Researcher: The target is a phage tail assembly protein from Pseudomonadota.

Target sequence: MGSSVHPLVKAIKAHGEEVNEVTLRRPTPKEVKQIGRMPYLLDDDNKPTPNMGVISDYLVLCLGIPESSVDQLELLDLNKLTWAVIGFFLNAESTASTS

Starting binder: SLYSLFIMMDFDIRILKSRGVITEEQFDEIEERLVEVFEKLKEAGDDLSEEILNDAFSDFKDFMKELGISKDDADEVLSKFFQ

This is the structural model for those sequences.
């Protein structure tokens, strides 16, 4: 099933309501194809570097909130969600073994 | 981008915690300071300069060293900025 609840450090407004937690689901294969880009790049040391433009696109779809709501996320909330999105693509490597 | 830099620096600080170099309380203090740094950088907007960036991260590095973090560990956290 691959969805998770993320409590927010600071509430955001989404769809006219104040929310203090978000649910992050995995993107569908169709959504991945539509975005067309990975949410990260690997450097020479195999360290993932987030692609924030692409991350925002995934968050809009995977949280079900508008881009203006994604823009309201505090840095700590954005950080946690960013790594969760990247983890959907590196799940066996990044979430199980190192972080 | 500034957000990518924040995320990578926060990750490196979390590695220090996982290695036992810093306590969870120290991690919280360092992360809070890092957020403050990046919020100020965002507020600078078009006024953002290399001097402002260098000053902000020098102050942040000094803060980490005041908490007892070694020069080598502090430099590793700042490695993406120096590249």
């Amino acid at each position: 099933m691959g969805s998770s609840v993320h409590p927010l450090v600071k509430a955001i407004k989404a769809h006219g309501e104040e929310v203090n937690e978000v649910t992050l689901r995995r993107p569908t294969p169709k959504e991945v194809k539509q975005i067309g880009r990975m949410p990260y790049l690997l450097d020479d040391d195999n360290k993932p570097t987030p692609n924030m433009g692409v991350i925002s696109d995934y968050l809009v779809l995977c949280l079900g909130i508008p881009e203006s709501s994604v823009d309201q996320l505090e840095l700590l909330d954005l950080n946690k969600l960013t790594w969760a999105v990247i983890g959907f693509f590196l799940n066996a490597e990044s979430t199980a073994s190192t972080s | 981008s500034l957000y990518s830099l924040f995320i990578m620096m926060d990750f490196d600080i979390r590695i220090l915690k996982s290695r036992g170099v810093i306590t969870e309380e120290q991690f919280d203090e360092i992360e809070e300071r890092l957020v403050e740094v990046f919020e100020k950088l965002k507020e600078a907007g078009d006024d953002l300069s290399e001097e402002i960036l260098n000053d902000a991260f020098s102050d942040f590095k000094d803060f980490m060293k005041e908490l007892g973090i070694s020069k080598d560990d502090a430099d590793e956290v700042l490695s993406k900025f120096f590249q």

Modeller: All structures and binding outcomes here are computed estimates, and none has been measured.

Researcher: The first round combines S4A, I7M, D12Q and K80R. In binder helix 1, Ser4 hydrogen-bonds to the target's Pro50 backbone, and Ile7 lies against target Pro50, Met52, Asn79, Thr82 and Trp83. Binder Asp12 and Lys80 form salt bridges with target Lys47 and Asp43, respectively. Is this variant a weaker or stronger partner?

Modeller: Weaker, by prediction, with no reliable docking arrangement. Losing a hydroxyl and a charge while reshaping a central side chain offers several possible causes.

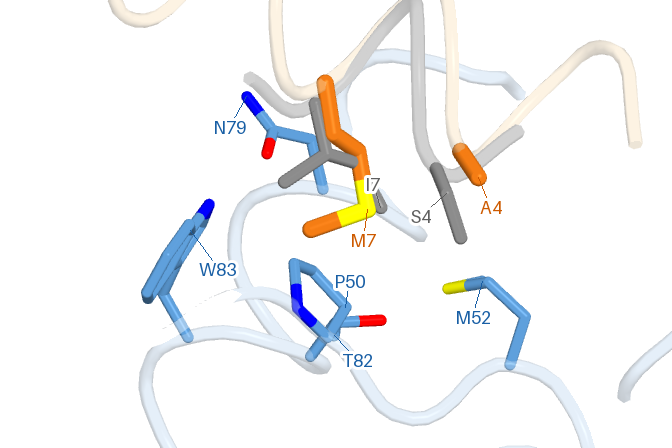
I7M and S4A near target Pro50, Met52 and Trp83, with old side chains gray, new ones orange and target residues blue. These views use one predicted model apiece and draw its polar contacts as dashes; the description keeps to bonds found in a majority of the models.

Researcher: Will Y3D with I7T let the binder engage more strongly? Binder Tyr3 rests on target Met52, Leu75 and Leu78, one helical turn from Ile7.

Modeller: No, less strongly in the prediction, and its placement is uncertain. Both substitutions put smaller, more polar groups against a largely hydrophobic surface, which probably suits it poorly.

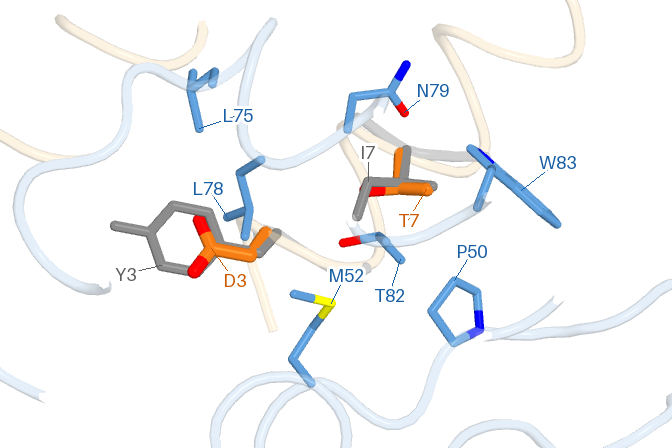
I7T and Y3D, laid onto the earlier pose, near target Met52, Leu75 and Trp83.

Researcher: Does S4T with K71E enhance affinity? Binder Ser4 has that bond to target Pro50, while Lys71 in helix 4 has no lasting target contact.

Modeller: Yes, predicted affinity is enhanced, making this the current lead. Thr4 only grazes target Met52, the Pro50 bond is gone, and Glu71 has no steady partner, so the contacts don't explain the gain.

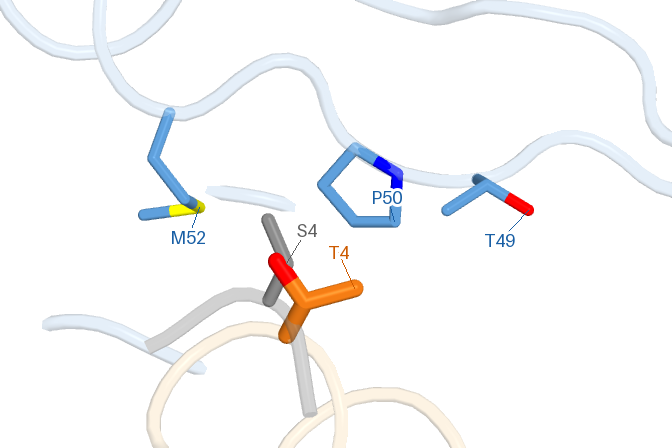
S4T beside target Thr49, Pro50 and Met52.

Researcher: Do I7L, F11Y, E39K and K80R make a better binder? Binder Ile7 and Phe11 both touch target Trp83, and Phe11 also meets target Lys47. Glu39, in helix 2, is near the like-charged target Glu74, and binder Lys80 now lacks a steady contact.

Modeller: No, a much worse one is predicted. No dependable pose emerges, and the responsible substitution can't be singled out.

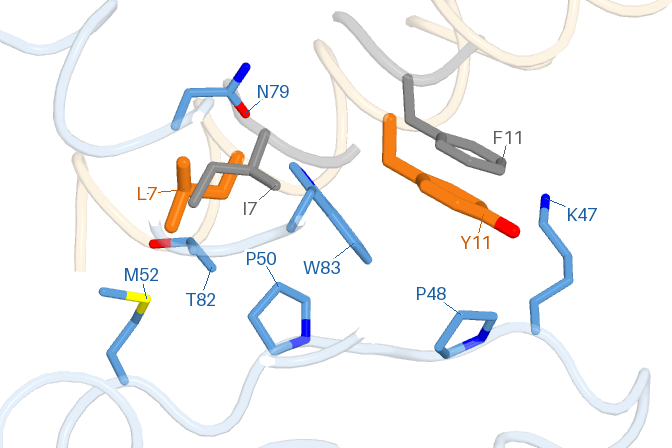
I7L and F11Y near target Lys47, Pro50 and Trp83.

Researcher: Take I7H, D12Y, E39Q and K80Y, at the binder's central isoleucine, the aspartate paired with target Lys47, the glutamate near target Glu74 and the unengaged lysine. Weaker or stronger?

Modeller: Far weaker, the prediction suggests, with no settled binding mode. A polar histidine ring may fit the hydrophobic patch badly, and tyrosine cannot form the salt bridge, but neither effect is isolated.

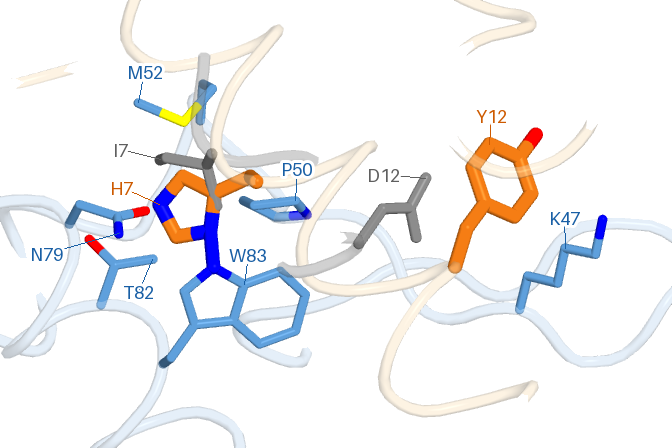
I7H and D12Y near target Lys47, Met52 and Trp83.

Researcher: Binder Asp10, in helix 1, hydrogen-bonds to target Asn79. Will D10E let it engage more strongly?

Modeller: Yes, more strongly as modelled, so it is carried forward. Glu10 keeps the bond and also rests against Asn79, perhaps thanks to its extra methylene. Binder Tyr3 and Glu39 gain contact with target Met52 and Leu75, respectively.

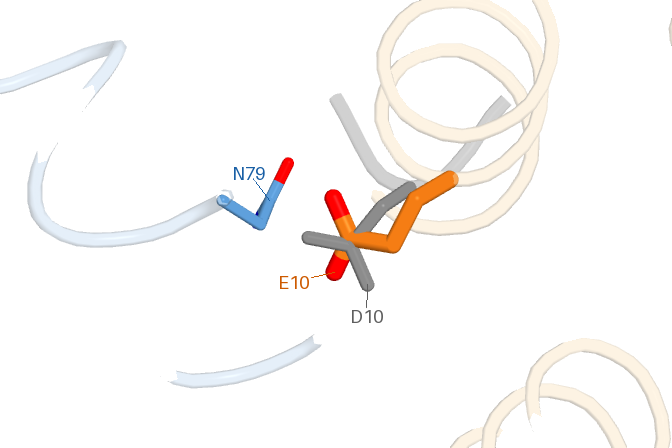
D10E beside target Asn79.

Researcher: Binder Glu39 now touches target Leu75 while remaining near Glu74. Does E39K alone enhance affinity?

Modeller: No, predicted affinity is greatly diminished, and the binder has no trustworthy placement. Lysine should complement the target's glutamate, so charge alone doesn't explain this result.

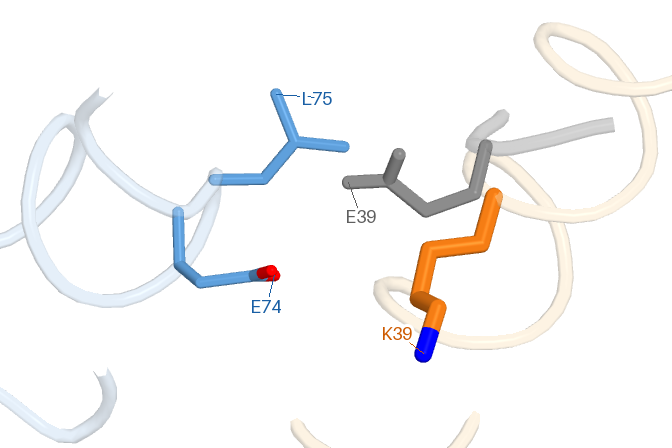
E39K near target Glu74 and Leu75.

Researcher: Does I7L alone make a better binder? Binder Ile7 contacts target Pro50, Met52, Thr82 and Trp83.

Modeller: No, it is predicted to be far worse, with an unresolved pose. Leucine has the same size but branches farther from the backbone, which may fit poorly in this particular lead.

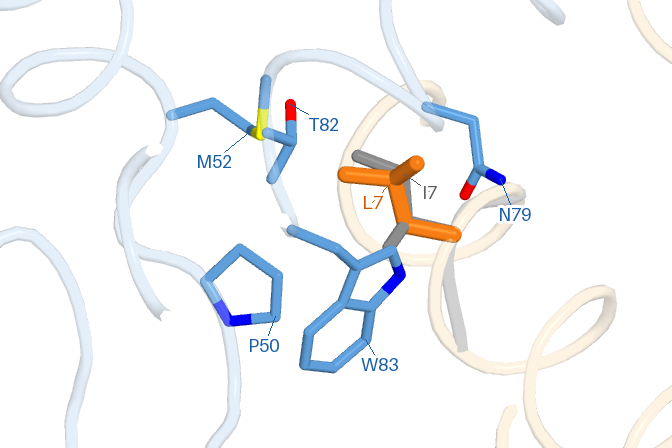
I7L, laid onto the earlier pose, among target Pro50, Met52, Thr82 and Trp83.

Researcher: Next come F11Y and K42I. Binder Phe11 lies against target Lys47 and Trp83, and Lys42 in helix 2 has no regular contact. Is this a weaker or stronger partner?

Modeller: Stronger, the prediction indicates, and it becomes the current lead. Tyr11 preserves the ring's contacts, while Ile42 reaches target Leu75. That hydrophobic pairing may help, though the substitutions can't be separated. The gain comes despite binder Glu10 losing its hydrogen bond and Glu39 leaving Leu75.

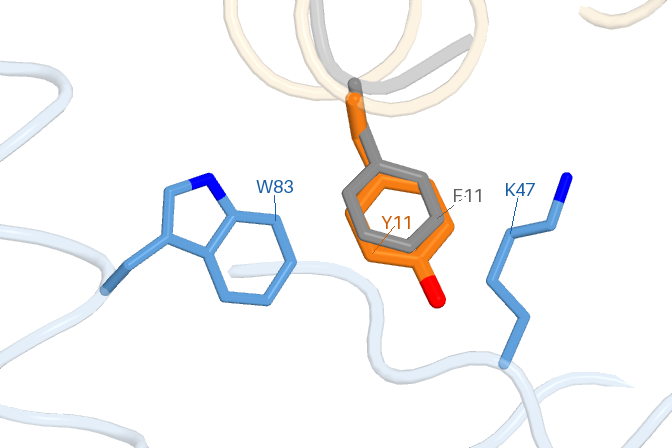
F11Y beside target Lys47 and Trp83.

Researcher: Will I7L, E31Q and V35A let it engage more strongly? Binder Ile7 sits in its usual patch, and Glu31 and Val35 in helix 2 both touch target Leu76.

Modeller: No, far less strongly by prediction, without a credible docked structure. Alanine may leave Leu76 poorly covered, but the other substitutions could contribute.

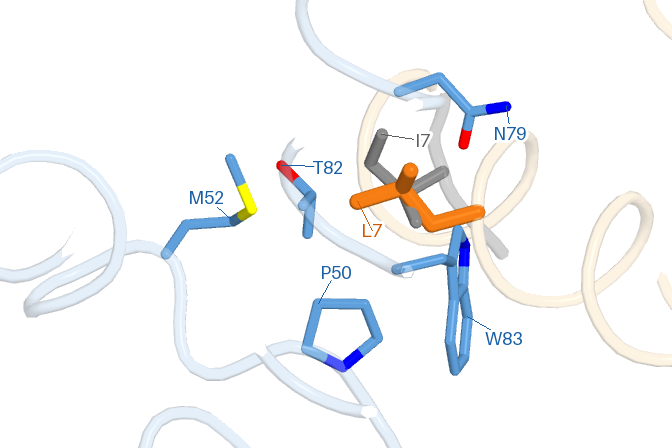
I7L among target Pro50, Met52, Asn79, Thr82 and Trp83.

Researcher: Does D12N with V35A enhance affinity? They alter the binder's salt bridge to target Lys47 and its valine against target Leu76.

Modeller: No, computed affinity is sharply diminished, and the pose is again uncertain. Both variants containing Ala35 fare badly, hinting that valine's bulk matters, although V35A never appears alone.

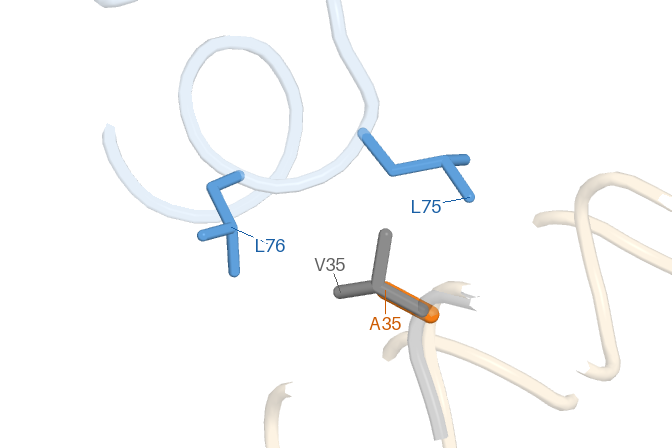
V35A, laid onto the earlier pose, near target Leu75 and Leu76.

Researcher: Does I7L by itself improve the current lead? Here binder Ile7 touches target Pro50, Met52, Asn79, Thr82 and Trp83.

Modeller: No, it makes a worse binder in the prediction. Leu7 keeps the other contacts but loses Trp83, which plausibly accounts for the decline.

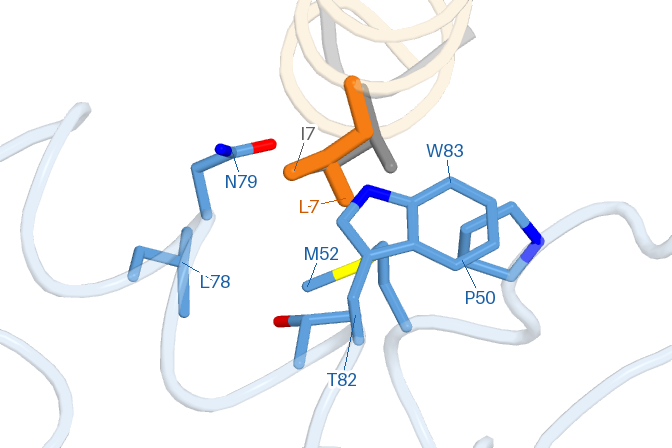
I7L near target Pro50, Met52, Asn79 and Trp83.

Researcher: Consider E10N, E32I and F60L. Binder Glu10 rests on target Asn79, while Glu32 in helix 2 and Phe60 in helix 3 lack steady target contacts. Weaker or stronger?

Modeller: Apparently neither, as predicted binding is about the same, so the current lead stays. Asn10 trades packing for a hydrogen bond to Asn79, possibly an even exchange. Ile32 and Leu60 remain unengaged.

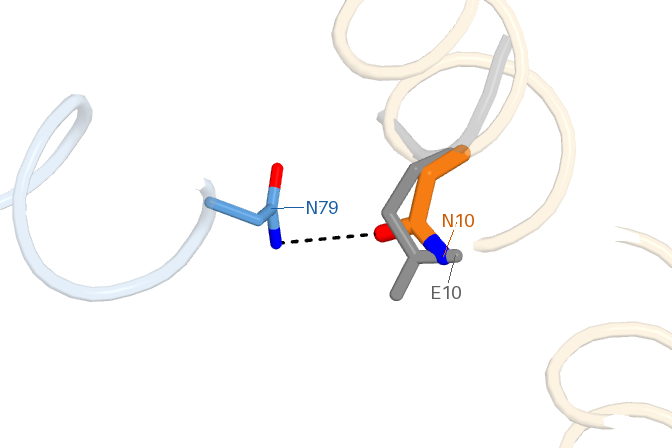
E10N beside target Asn79.

Researcher: Will I7L, E10N, E31Q and E39K together let it engage more strongly? Binder Ile7 occupies the patch by target Trp83, Glu10 touches target Asn79, Glu31 touches target Leu76, and Glu39 is near target Glu74.

Modeller: Yes, stronger engagement is predicted, and all are carried forward. Leu7 keeps the whole patch and adds a backbone hydrogen bond with Trp83. Asn10 both bonds to and rests on Asn79, Gln31 stays on Leu76, and Lys39 forms a salt bridge with Glu74. Binder Tyr11 also reaches target Pro48. Since I7L and E39K each hurt when introduced alone, their value seems to depend on the surrounding residues.

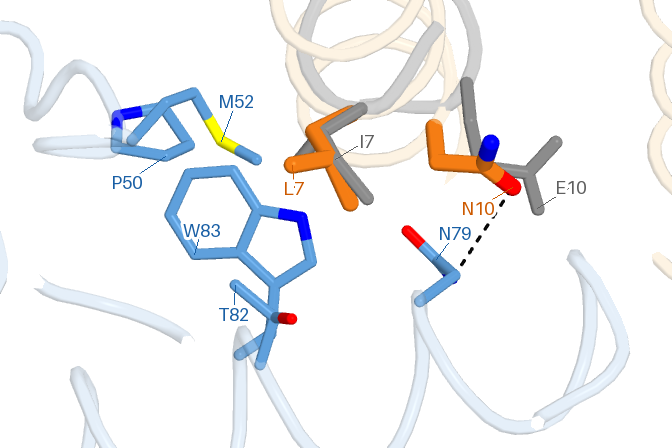
I7L and E10N near target Pro50, Asn79 and Trp83.

Researcher: Do D12N, V21I and A44K enhance affinity? Binder Asp12 pairs with target Lys47, whereas Val21 in a loop and Ala44 in helix 2 have no persistent target contact.

Modeller: Yes, modelled affinity is enhanced, and this is now the current lead. Asn12 hydrogen-bonds to Lys47, suggesting that a neutral partner suffices. Ile21 and Lys44 make no steady contact, and binder Met8 loses touch with target Pro48, so the source of the gain is unclear.

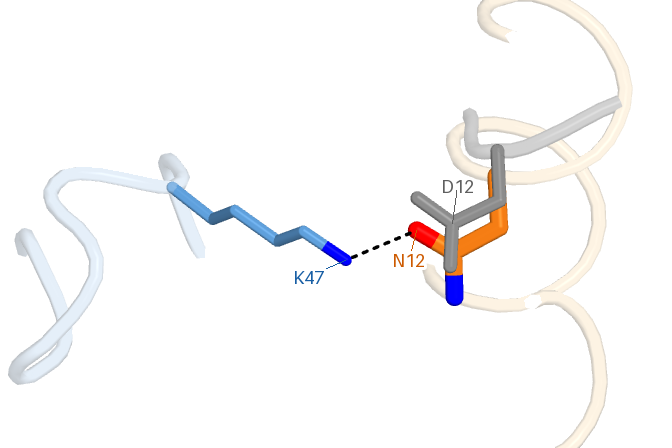
D12N beside target Lys47.

Researcher: Do T4N, F6M and F38V make a better binder? Binder Thr4 brushes target Thr49 and Met52, Phe6 lies on target Leu75 and Asn79, and Phe38 in helix 2 just reaches Leu75.

Modeller: No, a far worse one is predicted. Asn4 grazes Met52, Met6 keeps the old contacts, and Val38 settles against Leu75. Some contacts form elsewhere, but binder Leu7, Met8 and Ile42 lose target Met52, Pro50 and Leu75, respectively. Removing the aromatic rings may shift how the helices sit.

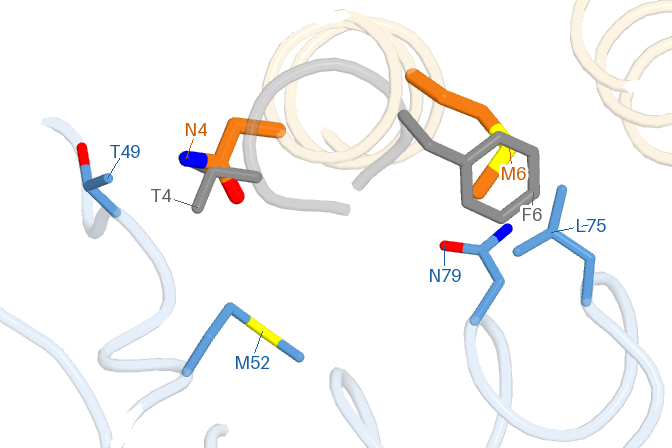
F6M and T4N near target Thr49, Met52, Leu75 and Asn79.

Researcher: Is the R14Y and Q31E variant a weaker or stronger partner? Binder Arg14 in helix 1 has no stable target contact, and Gln31 rests on target Leu76.

Modeller: Much weaker, according to the prediction. Tyr14 finds no steady partner and Glu31 still touches Leu76, but binder Asn12 loses its bond to target Lys47. Both substitutions make the binder more negative, which might matter, though the local contacts explain little.

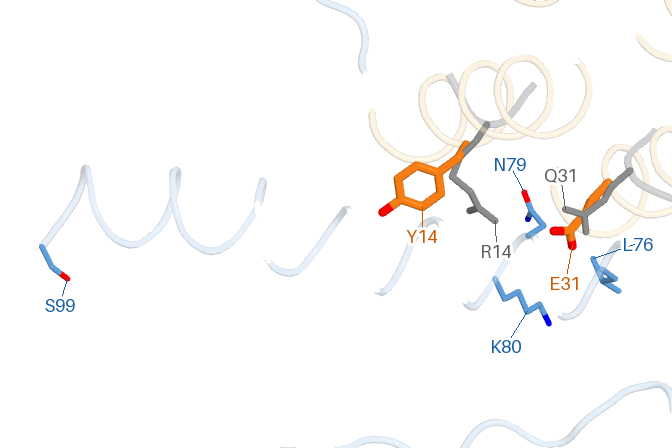
Q31E and R14Y near target Leu76, Asn79 and Lys80.

Researcher: Which design is best overall?

Modeller: The lead that gained D12N, V21I and A44K. It also carries S4T, I7L, E10N, F11Y, E31Q, E39K, K42I and K71E. It is predicted to bind far better than the start, with a confidently modelled interface.

Final binder: SLYTLFLMMNYNIRILKSRGIITEEQFDEIQERLVEVFKKLIEKGDDLSEEILNDAFSDFKDFMKELGISEDDADEVLSKFFQ

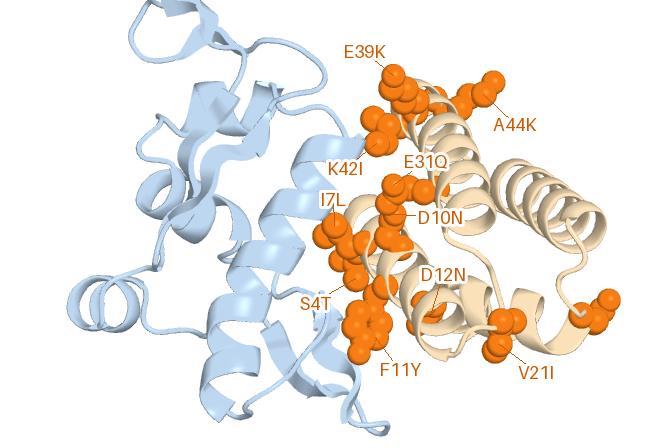
The final complex, with the target pale blue, the binder pale orange and side chains that differ from the start as orange spheres.

Researcher: What does this target want from a binder?

Modeller: The predictions favor a hydrophobic face on binder helix 1. Position 7 takes a branched aliphatic side chain against target Pro50, Met52 and Trp83, with leucine favored only alongside other substitutions. Binder Met8 and the ring at 11 cover target Lys47 and Trp83, while aromatic Tyr3 and Phe6 meet target Leu75. From helix 2, Ile42 adds to that packing and Gln31 covers target Leu76.

Around this core, they favor polar partners: binder Asn10 by target Asn79, Asn12 and Glu76 by target Lys47, Lys80 by target Asp43 and, in the final setting, Lys39 by target Glu74.

They caution against polar residues at binder position 7, aspartate at 3, alanine at 35 and removing the rings at 6 and 38, though each of these appears only in combination. They also caution against judging a substitution in a single background, since one that hurts alone can belong to the design with the best predicted binding.